Side-chain changes in a minibinder against homocysteine S-methyltransferase

The target is homocysteine S-methyltransferase from Actinomycetes.

Target sequence: MSSFTDLLAAGPAVLDGAMATELEARGVPMHESLWSAAAIDSAPEQISAVHASYLDAGARIVETDTYQASTLGLTDAGAQPAQARGLVRDAAELALLAVADWQEENPGRRALVAGSVGPFGAYLCDGSEYTGAYELTDTEYRVFHAERLHALDEAGVDVLAVETMPKLSEARAVAGLIATETSRPAWVSFQVRRGAGSLVLADGTPLAEAARWAQSTAVVEAVGVNCVAPDLVAPALKELAAHTDKPLVCYPNAGETWDAIGRRWLPTGVGVDWARLVPQWLALGAGLVGGCCRTGPEDIARIMAAMG

Starting binder sequence: KKLSPKIKNFLLRKLAYEYYKILEENGIYDDDADLDEVLKDNRTAKIFLSILRDYYSDDELKQMIKEAHEASQ

Computed backbone of the complex, before any changes:
């Protein structure tokens, strides 16, 4: 039994929120293609501070700053082969140290580190992580994902977060790699939108089909949605719960819309009403709740308070 | 069956780096050393080698790895 399995079995838990927004508030610029992942090299102590702020706010899982840190992407940005792998390891070590420090200050309590794995579309930086408008073979997915997964596994993350997946074919390929190449559990969370009467992944695959796949895939210990508008969460949880009995995961955006062309968040003017929504999500079967883009420690504290 | 040039170059750069790093660490100056033996302890390199073997012979791969190494110097 993994520590992640034990955490989920003990009851609902709180995941952290956004890295990029918190780094920006601390004066760290975002890279045009690597986004917050450039901070692994340029501002590692600020990453540590962000992890610590989420733990203090009530997060019991913090995600490594590796969503955009594919080794292909790091190499494209100028890293040498060993440097690219080392940056992934370094991001994991920053989160692991932050958890270790927090646990020393909080005897008898535990928190976990999730290794973040973003889709190929995030590497493209053209919005396709929200559309699924790319087509790779299983071999090509393995080339893209393998080294980051190996580095996260070797660094000792507790769980792998296969997140913002716009297509089932990519989620299948990554889960397969995790099962054959690591001993880690994983969660898979999808980018979803409204289809013609039901929810679909960004590429149009029915969410019900993805849920059935997750139910039958042993390495996937939790399944959910992330980086979506808060009003999609309850419908997504209902759909997932109809097709799997695995723990459910949800972490929506802070009510802002991503502009992939301008590479910025467009404000919607209204914050998320966590106190109203989180109890509804728990009643629908959510076992892991957090924030995605443009959420911060104040949001996580409100999520934690709403869990009771 | 074809690999895009970007994917091919990425794989070869990684393999060339790992292959010649191990040769240097072990004082081996014969760059005809067996690919499987040199790369046996690197999970990523083994996957990348396996992928390339679907497209190229070992003789071709050794030459391509040598060329990728020389291009990176």
């Amino acid at each position: 039994m993994s520590s992640f399995t034990d955490l989920l079995a003990a009851g609902p838990a709180v995941l952290d929120g956004a890295m990029a927004t918190e780094l920006e508030a601390r004066g760290v610029p975002m890279h045009e293609s690597l986004w917050s992942a450039a901070a692994i090299d340029s501002a590692p102590e600020q990453i540590s501070a962000v992890h610590a702020s989420y733990l203090d706010a009530g997060a019991r899982i913090v995600e490594t700053d590796t969503y955009q840190a594919s080794t292909l992407g790091l190499t494209d940005a100028g890293a040498q082969p060993a440097q690219a792998r080392g940056l992934v390891r370094d991001a994991a070590e920053l989160a692991l140290l932050a958890v270790a420090d927090w646990q020393e200050e909080n005897p008898g309590r535990r928190a976990l580190v999730a290794g973040s794995v973003g889709p190929f579309g995030a590497y493209l930086c053209d919005g396709s992580e929200y559309t699924g408008a790319y087509e790779l073979t299983d071999t090509e997915y393995r080339v893209f994902h393998a080294e980051r997964l190996h580095a996260l596994d070797e660094a000792g993350v507790d769980v792998l977060a296969v997140e913002t997946m716009p297509k089932l074919s990519e989620a299948r390929a990554v889960a397969g790699l995790i099962a054959t190449e690591t001993s880690r559990p994983a969660w898979v969370s999808f980018q979803v939108r409204r289809g013609a009467g039901s929810l679909v992944l960004a590429d149009g695959t029915p969410l019900a089909e993805a849920a059935r796949w997750a139910q039958s895939t042993a390495v996937v210990e939790a399944v959910g949605v992330n980086c979506v508008a808060p009003d999609l969460v309850a419908p997504a949880l209902k759909e997932l719960a109809a097709h799997t009995d695995k723990p459910l995961v949800c972490y929506p955006n802070a009510g802002e819309t991503w502009d992939a062309i301008g590479r910025r968040w467009l404000p919607t003017g209204v914050g998320v009403d966590w106190a109203r929504l989180v109890p509804q999500w728990l009643a629908l079967g959510a076992g892991l709740v957090g924030g995605c883009c443009r959420t911060g420690p104040e949001d996580i504290a409100r999520i934690m308070a709403a869990m009771g | 069956k074809k690999l895009s040039p970007k994917i091919k170059n990425f794989l070869l750069r990684k393999l060339a780096y790992e292959y010649y790093k191990i040769l240097e660490e072990n004082g081996i100056y014969d760059d005809d050393a067996d690919l499987d033996e040199v790369l046996k302890d690197n999970r990523t390199a083994k996957i990348f080698l396996s992928i390339l073997r679907d497209y190229y012979s070992d003789d071709e791969l050794k030459q391509m790895i040598k060329e990728a190494h020389e291009a990176s110097q």

Every structure and binding change described here is a computational prediction, not a measurement.

The first mutant combines T44N and F48W in the binder's third helix, and the result is a large predicted loss. In the parent sequence, T44 hydrogen bonds to target R85 and H150 and rests against E147, while binder F48 covers target V143. The mutant cannot be placed reliably on the target. Either larger side chain may fit poorly, but their effects cannot be separated.

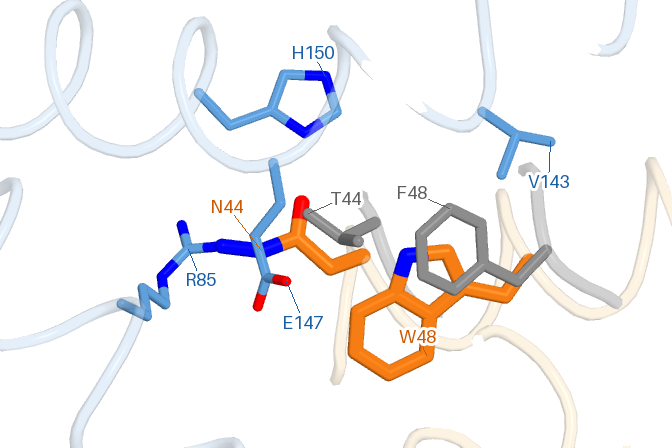
T44N and F48W, with old side chains in gray, new ones in orange, and target R85, V143, E147 and H150 in blue. In every panel, a dashed line is a polar contact in that particular model; the discussion ignores those that don't recur across predictions.

Pairing R13Y in the first helix with R43E in the third also gives a large predicted loss. Binder R13 only grazes the target, whereas R43 forms salt bridges with target D153 and E154 and hydrogen bonds to the backbone of H150 and E181. No dependable complex emerges. Repulsion between the new glutamate and this acidic patch is plausible, though R13Y may contribute.

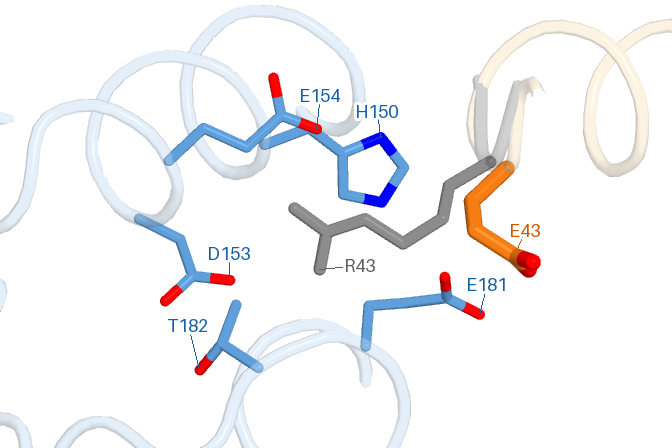
R43E laid onto the parent's pose, near target H150, D153, E154 and E181.

E18Y, in the first helix, brings a large predicted loss. Binder E18 has no stable contact with the target, and the mutant's position is uncertain, so the contacts do not explain the result.

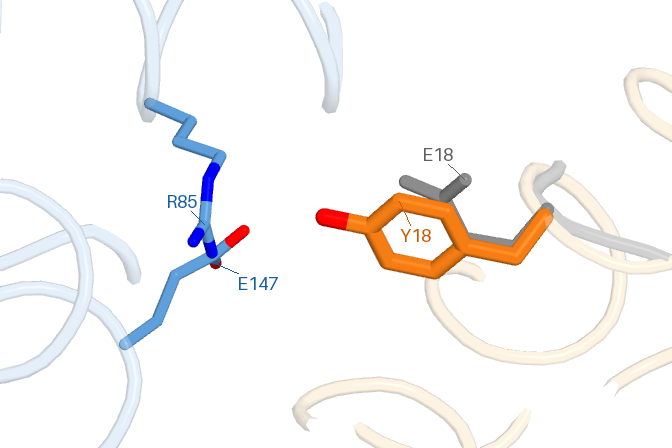
E18Y laid onto the parent's pose, with target R85 and E147.

With R43Q alone, the predicted loss is again large, and no clear binding mode remains. Glutamine can donate hydrogen bonds, but it is shorter than arginine and cannot form salt bridges with target D153 and E154. This suggests that the patch needs positive charge, reach or both.

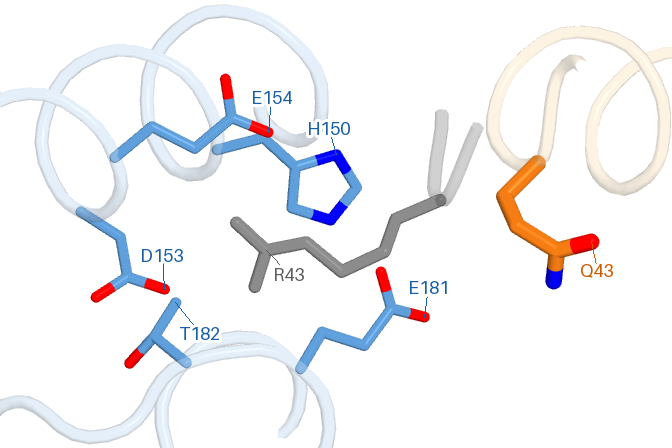
R43Q beside target H150, D153, E154 and E181.

K14A trims a first-helix side chain to a methyl group, at a large predicted loss. Binder K14 lies against target E147 and pairs with its charge. Alanine offers neither the length nor the polar tip, which may be why the mutant finds no convincing placement. The starting design is still the parent sequence.

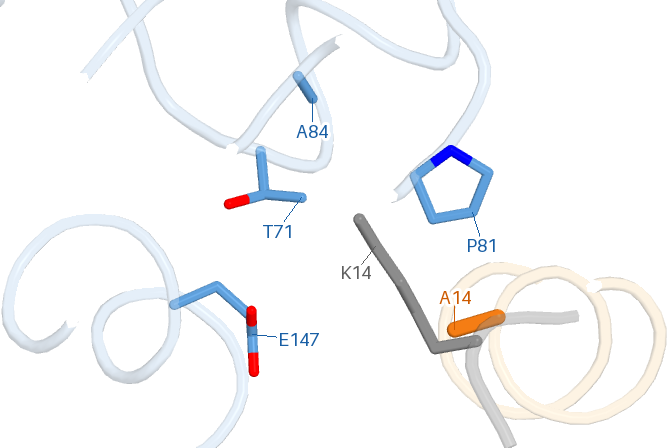
K14A with target T71, P81, A84 and E147.

K1Q, at the binder's N-terminus, yields a predicted gain. Neither lysine nor glutamine holds a steady contact with the target from this loop. The mutation removes a positive charge, but the contacts offer no reason for the improvement. Q1 becomes part of the parent sequence.

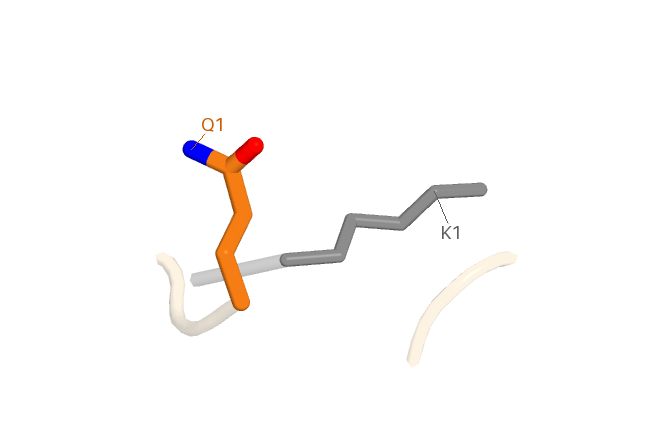
K1Q, with no target residue close enough to be drawn.

A large predicted loss follows I7W in the first helix. Binder I7 makes a hydrophobic contact with target V143. The mutant has no trustworthy pose, but a reasonable inference is that tryptophan's broad ring does not fit a space suited to isoleucine.

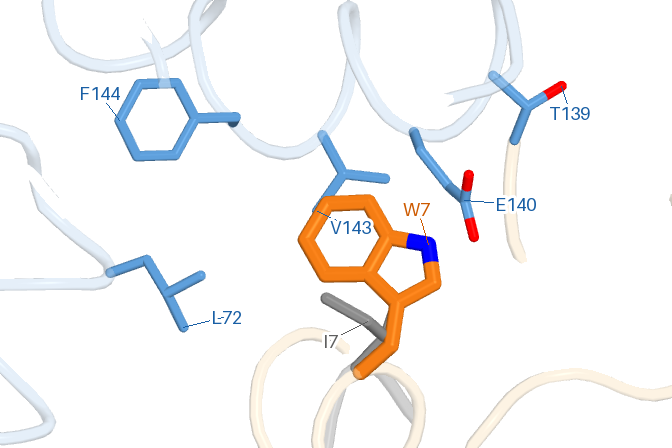
I7W laid onto the parent's pose, among target L72, E140, V143 and F144.

In the third helix, I47Q produces a large predicted loss. Binder I47 sits against target H150 and E181, and with glutamine the complex is poorly defined. Although both target residues are polar, a histidine ring and a glutamate's methylene groups offer surfaces that probably suit a nonpolar partner.

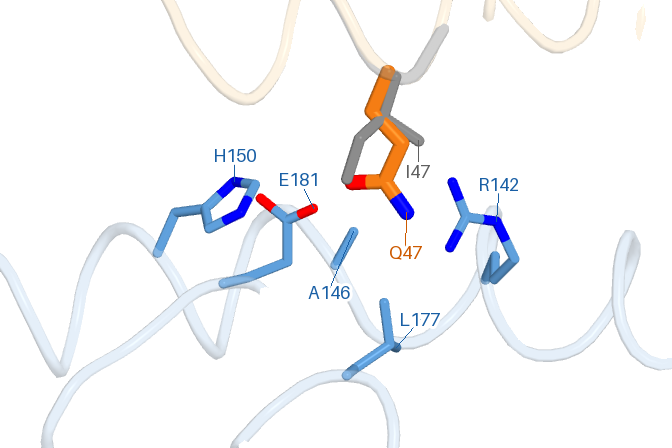
I47Q laid onto the parent's pose, facing target A146, H150, L177 and E181.

K6L, early in the first helix, leads to a large predicted loss. Binder K6 makes a salt bridge with target D76 and a hydrogen bond to Y123. Leucine's side chain can form neither, which may explain why the mutant's placement is unresolved.

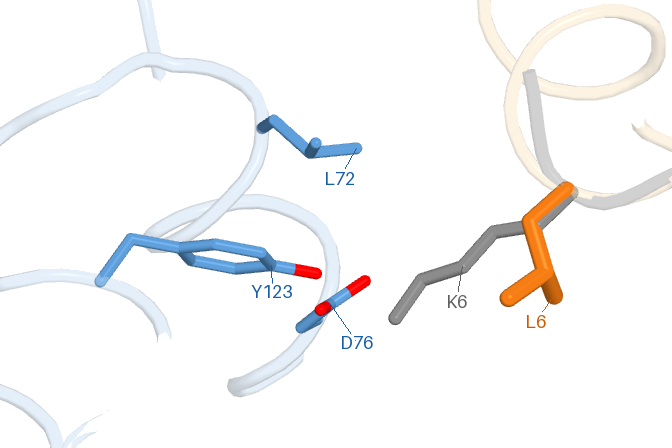
K6L laid onto the parent's pose, with target L72, D76 and Y123.

The first-helix double mutant F10T and L11F shows a large predicted loss. Binder F10 nestles among target T71, L72, T75 and V143, and binder L11 also meets V143. Threonine could leave a hollow while the new phenylalanine crowds its neighbours, but without a reliable complex or single mutants, neither can be blamed alone.

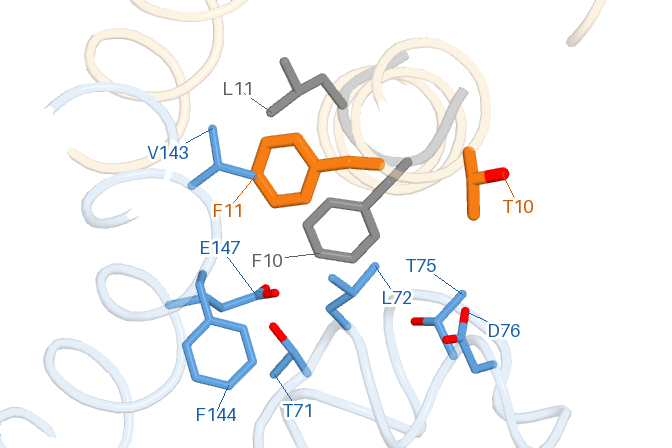
F10T and L11F laid onto the parent's pose, near target T71, L72, T75 and V143.

For F10L with R13F, in the same helix, the predicted loss is also large. In the current parent sequence, R13 hydrogen bonds to target Q80 and leans on P81. The mutant gives up that hydrogen-bonding group along with the ring of binder F10, and it does not dock convincingly. Both replacements of F10 are consistent with a need for its ring, but each comes with a second mutation.

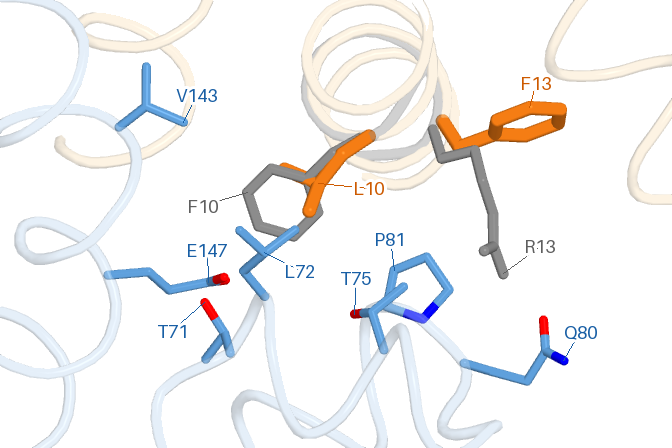
F10L and R13F laid onto the parent's pose, near target L72, Q80, P81 and V143.

R43Q, now made in the parent sequence carrying Q1, repeats its large predicted loss. Here too, arginine pairs with target D153 and E154 and reaches the backbone of E181, while glutamine leaves the pose uncertain. The repeat strengthens the case for a long, positive side chain.

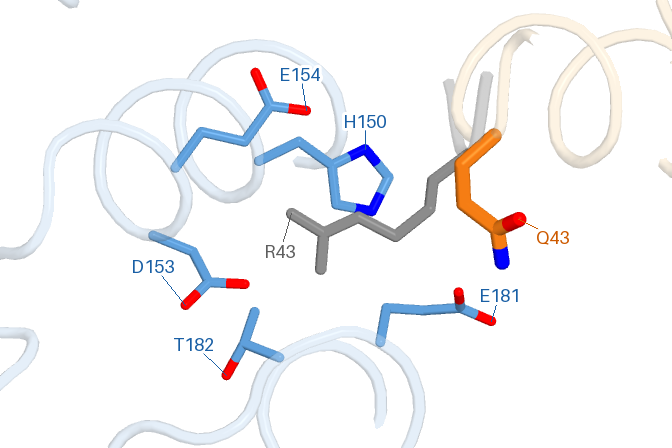
R43Q with target H150, D153, E154 and E181.

I7D results in a large predicted loss. It replaces the hydrophobic partner of target V143 with a charged group that is costly to bury, and no credible complex is found. Together with I7W, this suggests that binder position 7 needs both nonpolar character and moderate size.

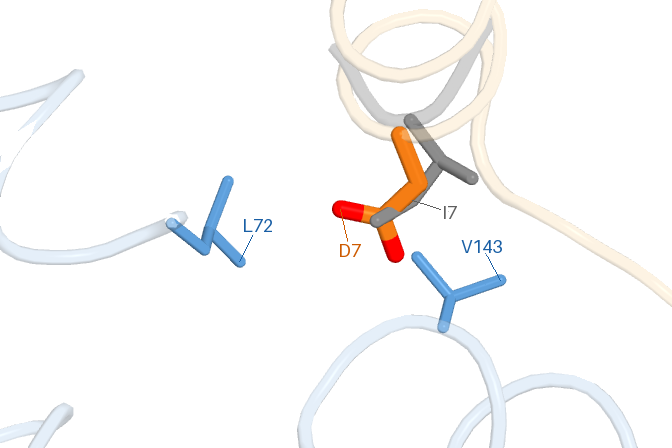
I7D laid onto the parent's pose, beside target L72 and V143.

I47F results in a large predicted gain. The ring keeps isoleucine's contacts with target H150 and E181 and extends to R142, A146 and L177. It appears to fill a recess between target helices, supplying nonpolar surface that isoleucine only partly provides and glutamine largely lacks. Elsewhere, binder S4 gains hydrogen bonds to target E140, and binder K6 settles against target Y123. Binder K14 loses its packing against target E147 but keeps the salt bridge. F47 joins Q1 in the parent sequence.

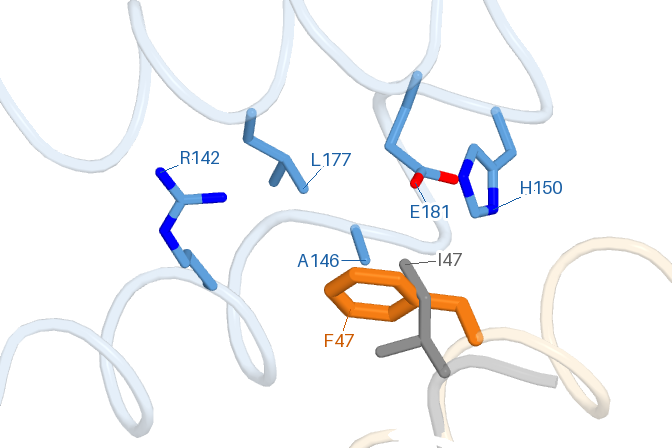
I47F among target R142, A146, H150, L177 and E181.

On this new parent sequence, E18Y again gives a large predicted loss. Where glutamate has no steady partner, tyrosine now hydrogen bonds to target R85 and E147. Binder K14 and R43 gain packing against target E147 and E154, respectively, while binder K6 loses its packing against target Y123. These shifts do not readily explain the loss, and they show that added hydrogen bonds need not improve a design.

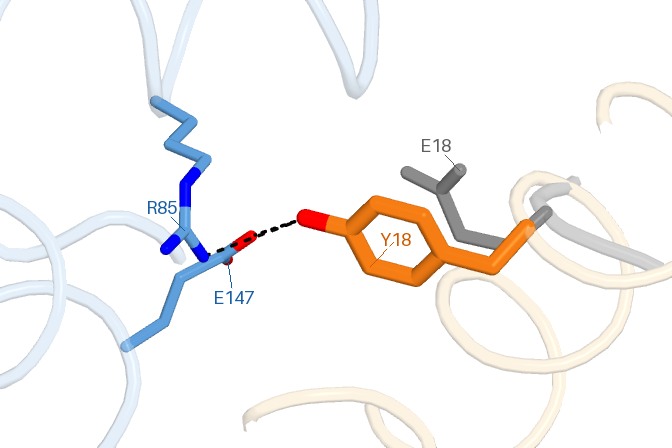
E18Y with target R85 and E147.

Combining K14Y with E18Y gives a predicted gain. Binder Y14 trades the salt bridge to target E147 for a hydrogen bond and lies against T71, P81 and E147. Binder Y18 now rests on target P81 and A82 and hydrogen bonds to the backbone of A82. Binder Y17, R43 and F48 add packing against target Q80, E154 and A146, respectively, while binder K6 loses its salt bridge to target D76 and its packing against Y123.

This mutant differs from the previous one only by K14Y, so that mutation helps when Y18 is present, though it is untested alone. Unlike alanine, Y14 still engages target E147, and it may steer Y18 toward a more suitable surface. Both tyrosines are carried forward.

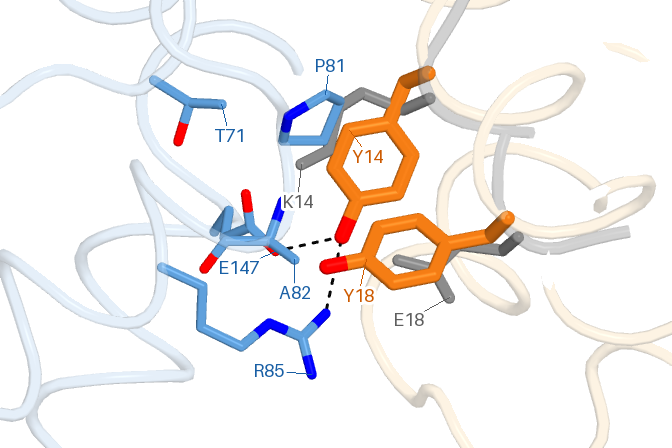
K14Y and E18Y with target T71, P81, A82, R85 and E147.

F48M, in the third helix, leaves predicted binding about unchanged. Binder F48 presses against target V143 and A146, whereas methionine only brushes V143. The ring's packing therefore seems dispensable in this background, but with no gain the parent sequence keeps F48.

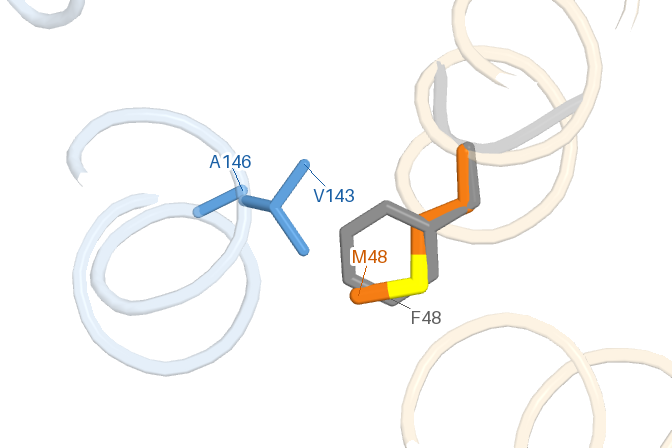
F48M beside target V143 and A146.

The best design overall carries K1Q, K14Y, E18Y and I47F. It shows a large predicted gain over the start, and its interface is modelled with confidence.

Final binder sequence: QKLSPKIKNFLLRYLAYYYYKILEENGIYDDDADLDEVLKDNRTAKFFLSILRDYYSDDELKQMIKEAHEASQ

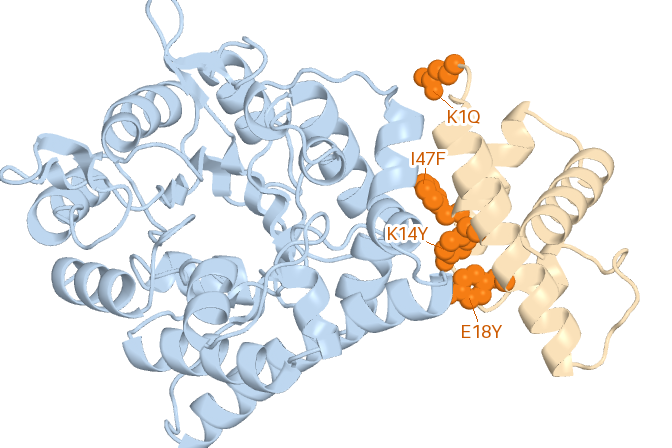
The final complex, with the target in pale blue, the binder in pale orange and the side chains that differ from the start as orange spheres.

Against this target, the predictions favor a binder whose first and third helices surround target V143 with nonpolar side chains, here I7, F10, L11, F48 and I51. Position 7 does best with isoleucine among those tried, F10 is prudent to keep, and position 48 tolerates methionine. The clearest gain comes from phenylalanine at binder position 47, reaching toward target A146 and L177.

Around this core, the predictions favor binder R43 against target D153 and E154, and binder K6 near target Y123. Binder S4 and T44 supply hydrogen bonds to target E140 and H150, respectively, though neither is tested alone. Tyrosines at binder positions 14 and 18 are favored together, joining Y17 around target P81, and Q1 is preferred for no evident structural reason. The changes to avoid are removing the positive charge at 43, tryptophan or aspartate at 7, leucine at 6, alanine at 14, glutamine at 47, and tyrosine at 18 while lysine remains at 14.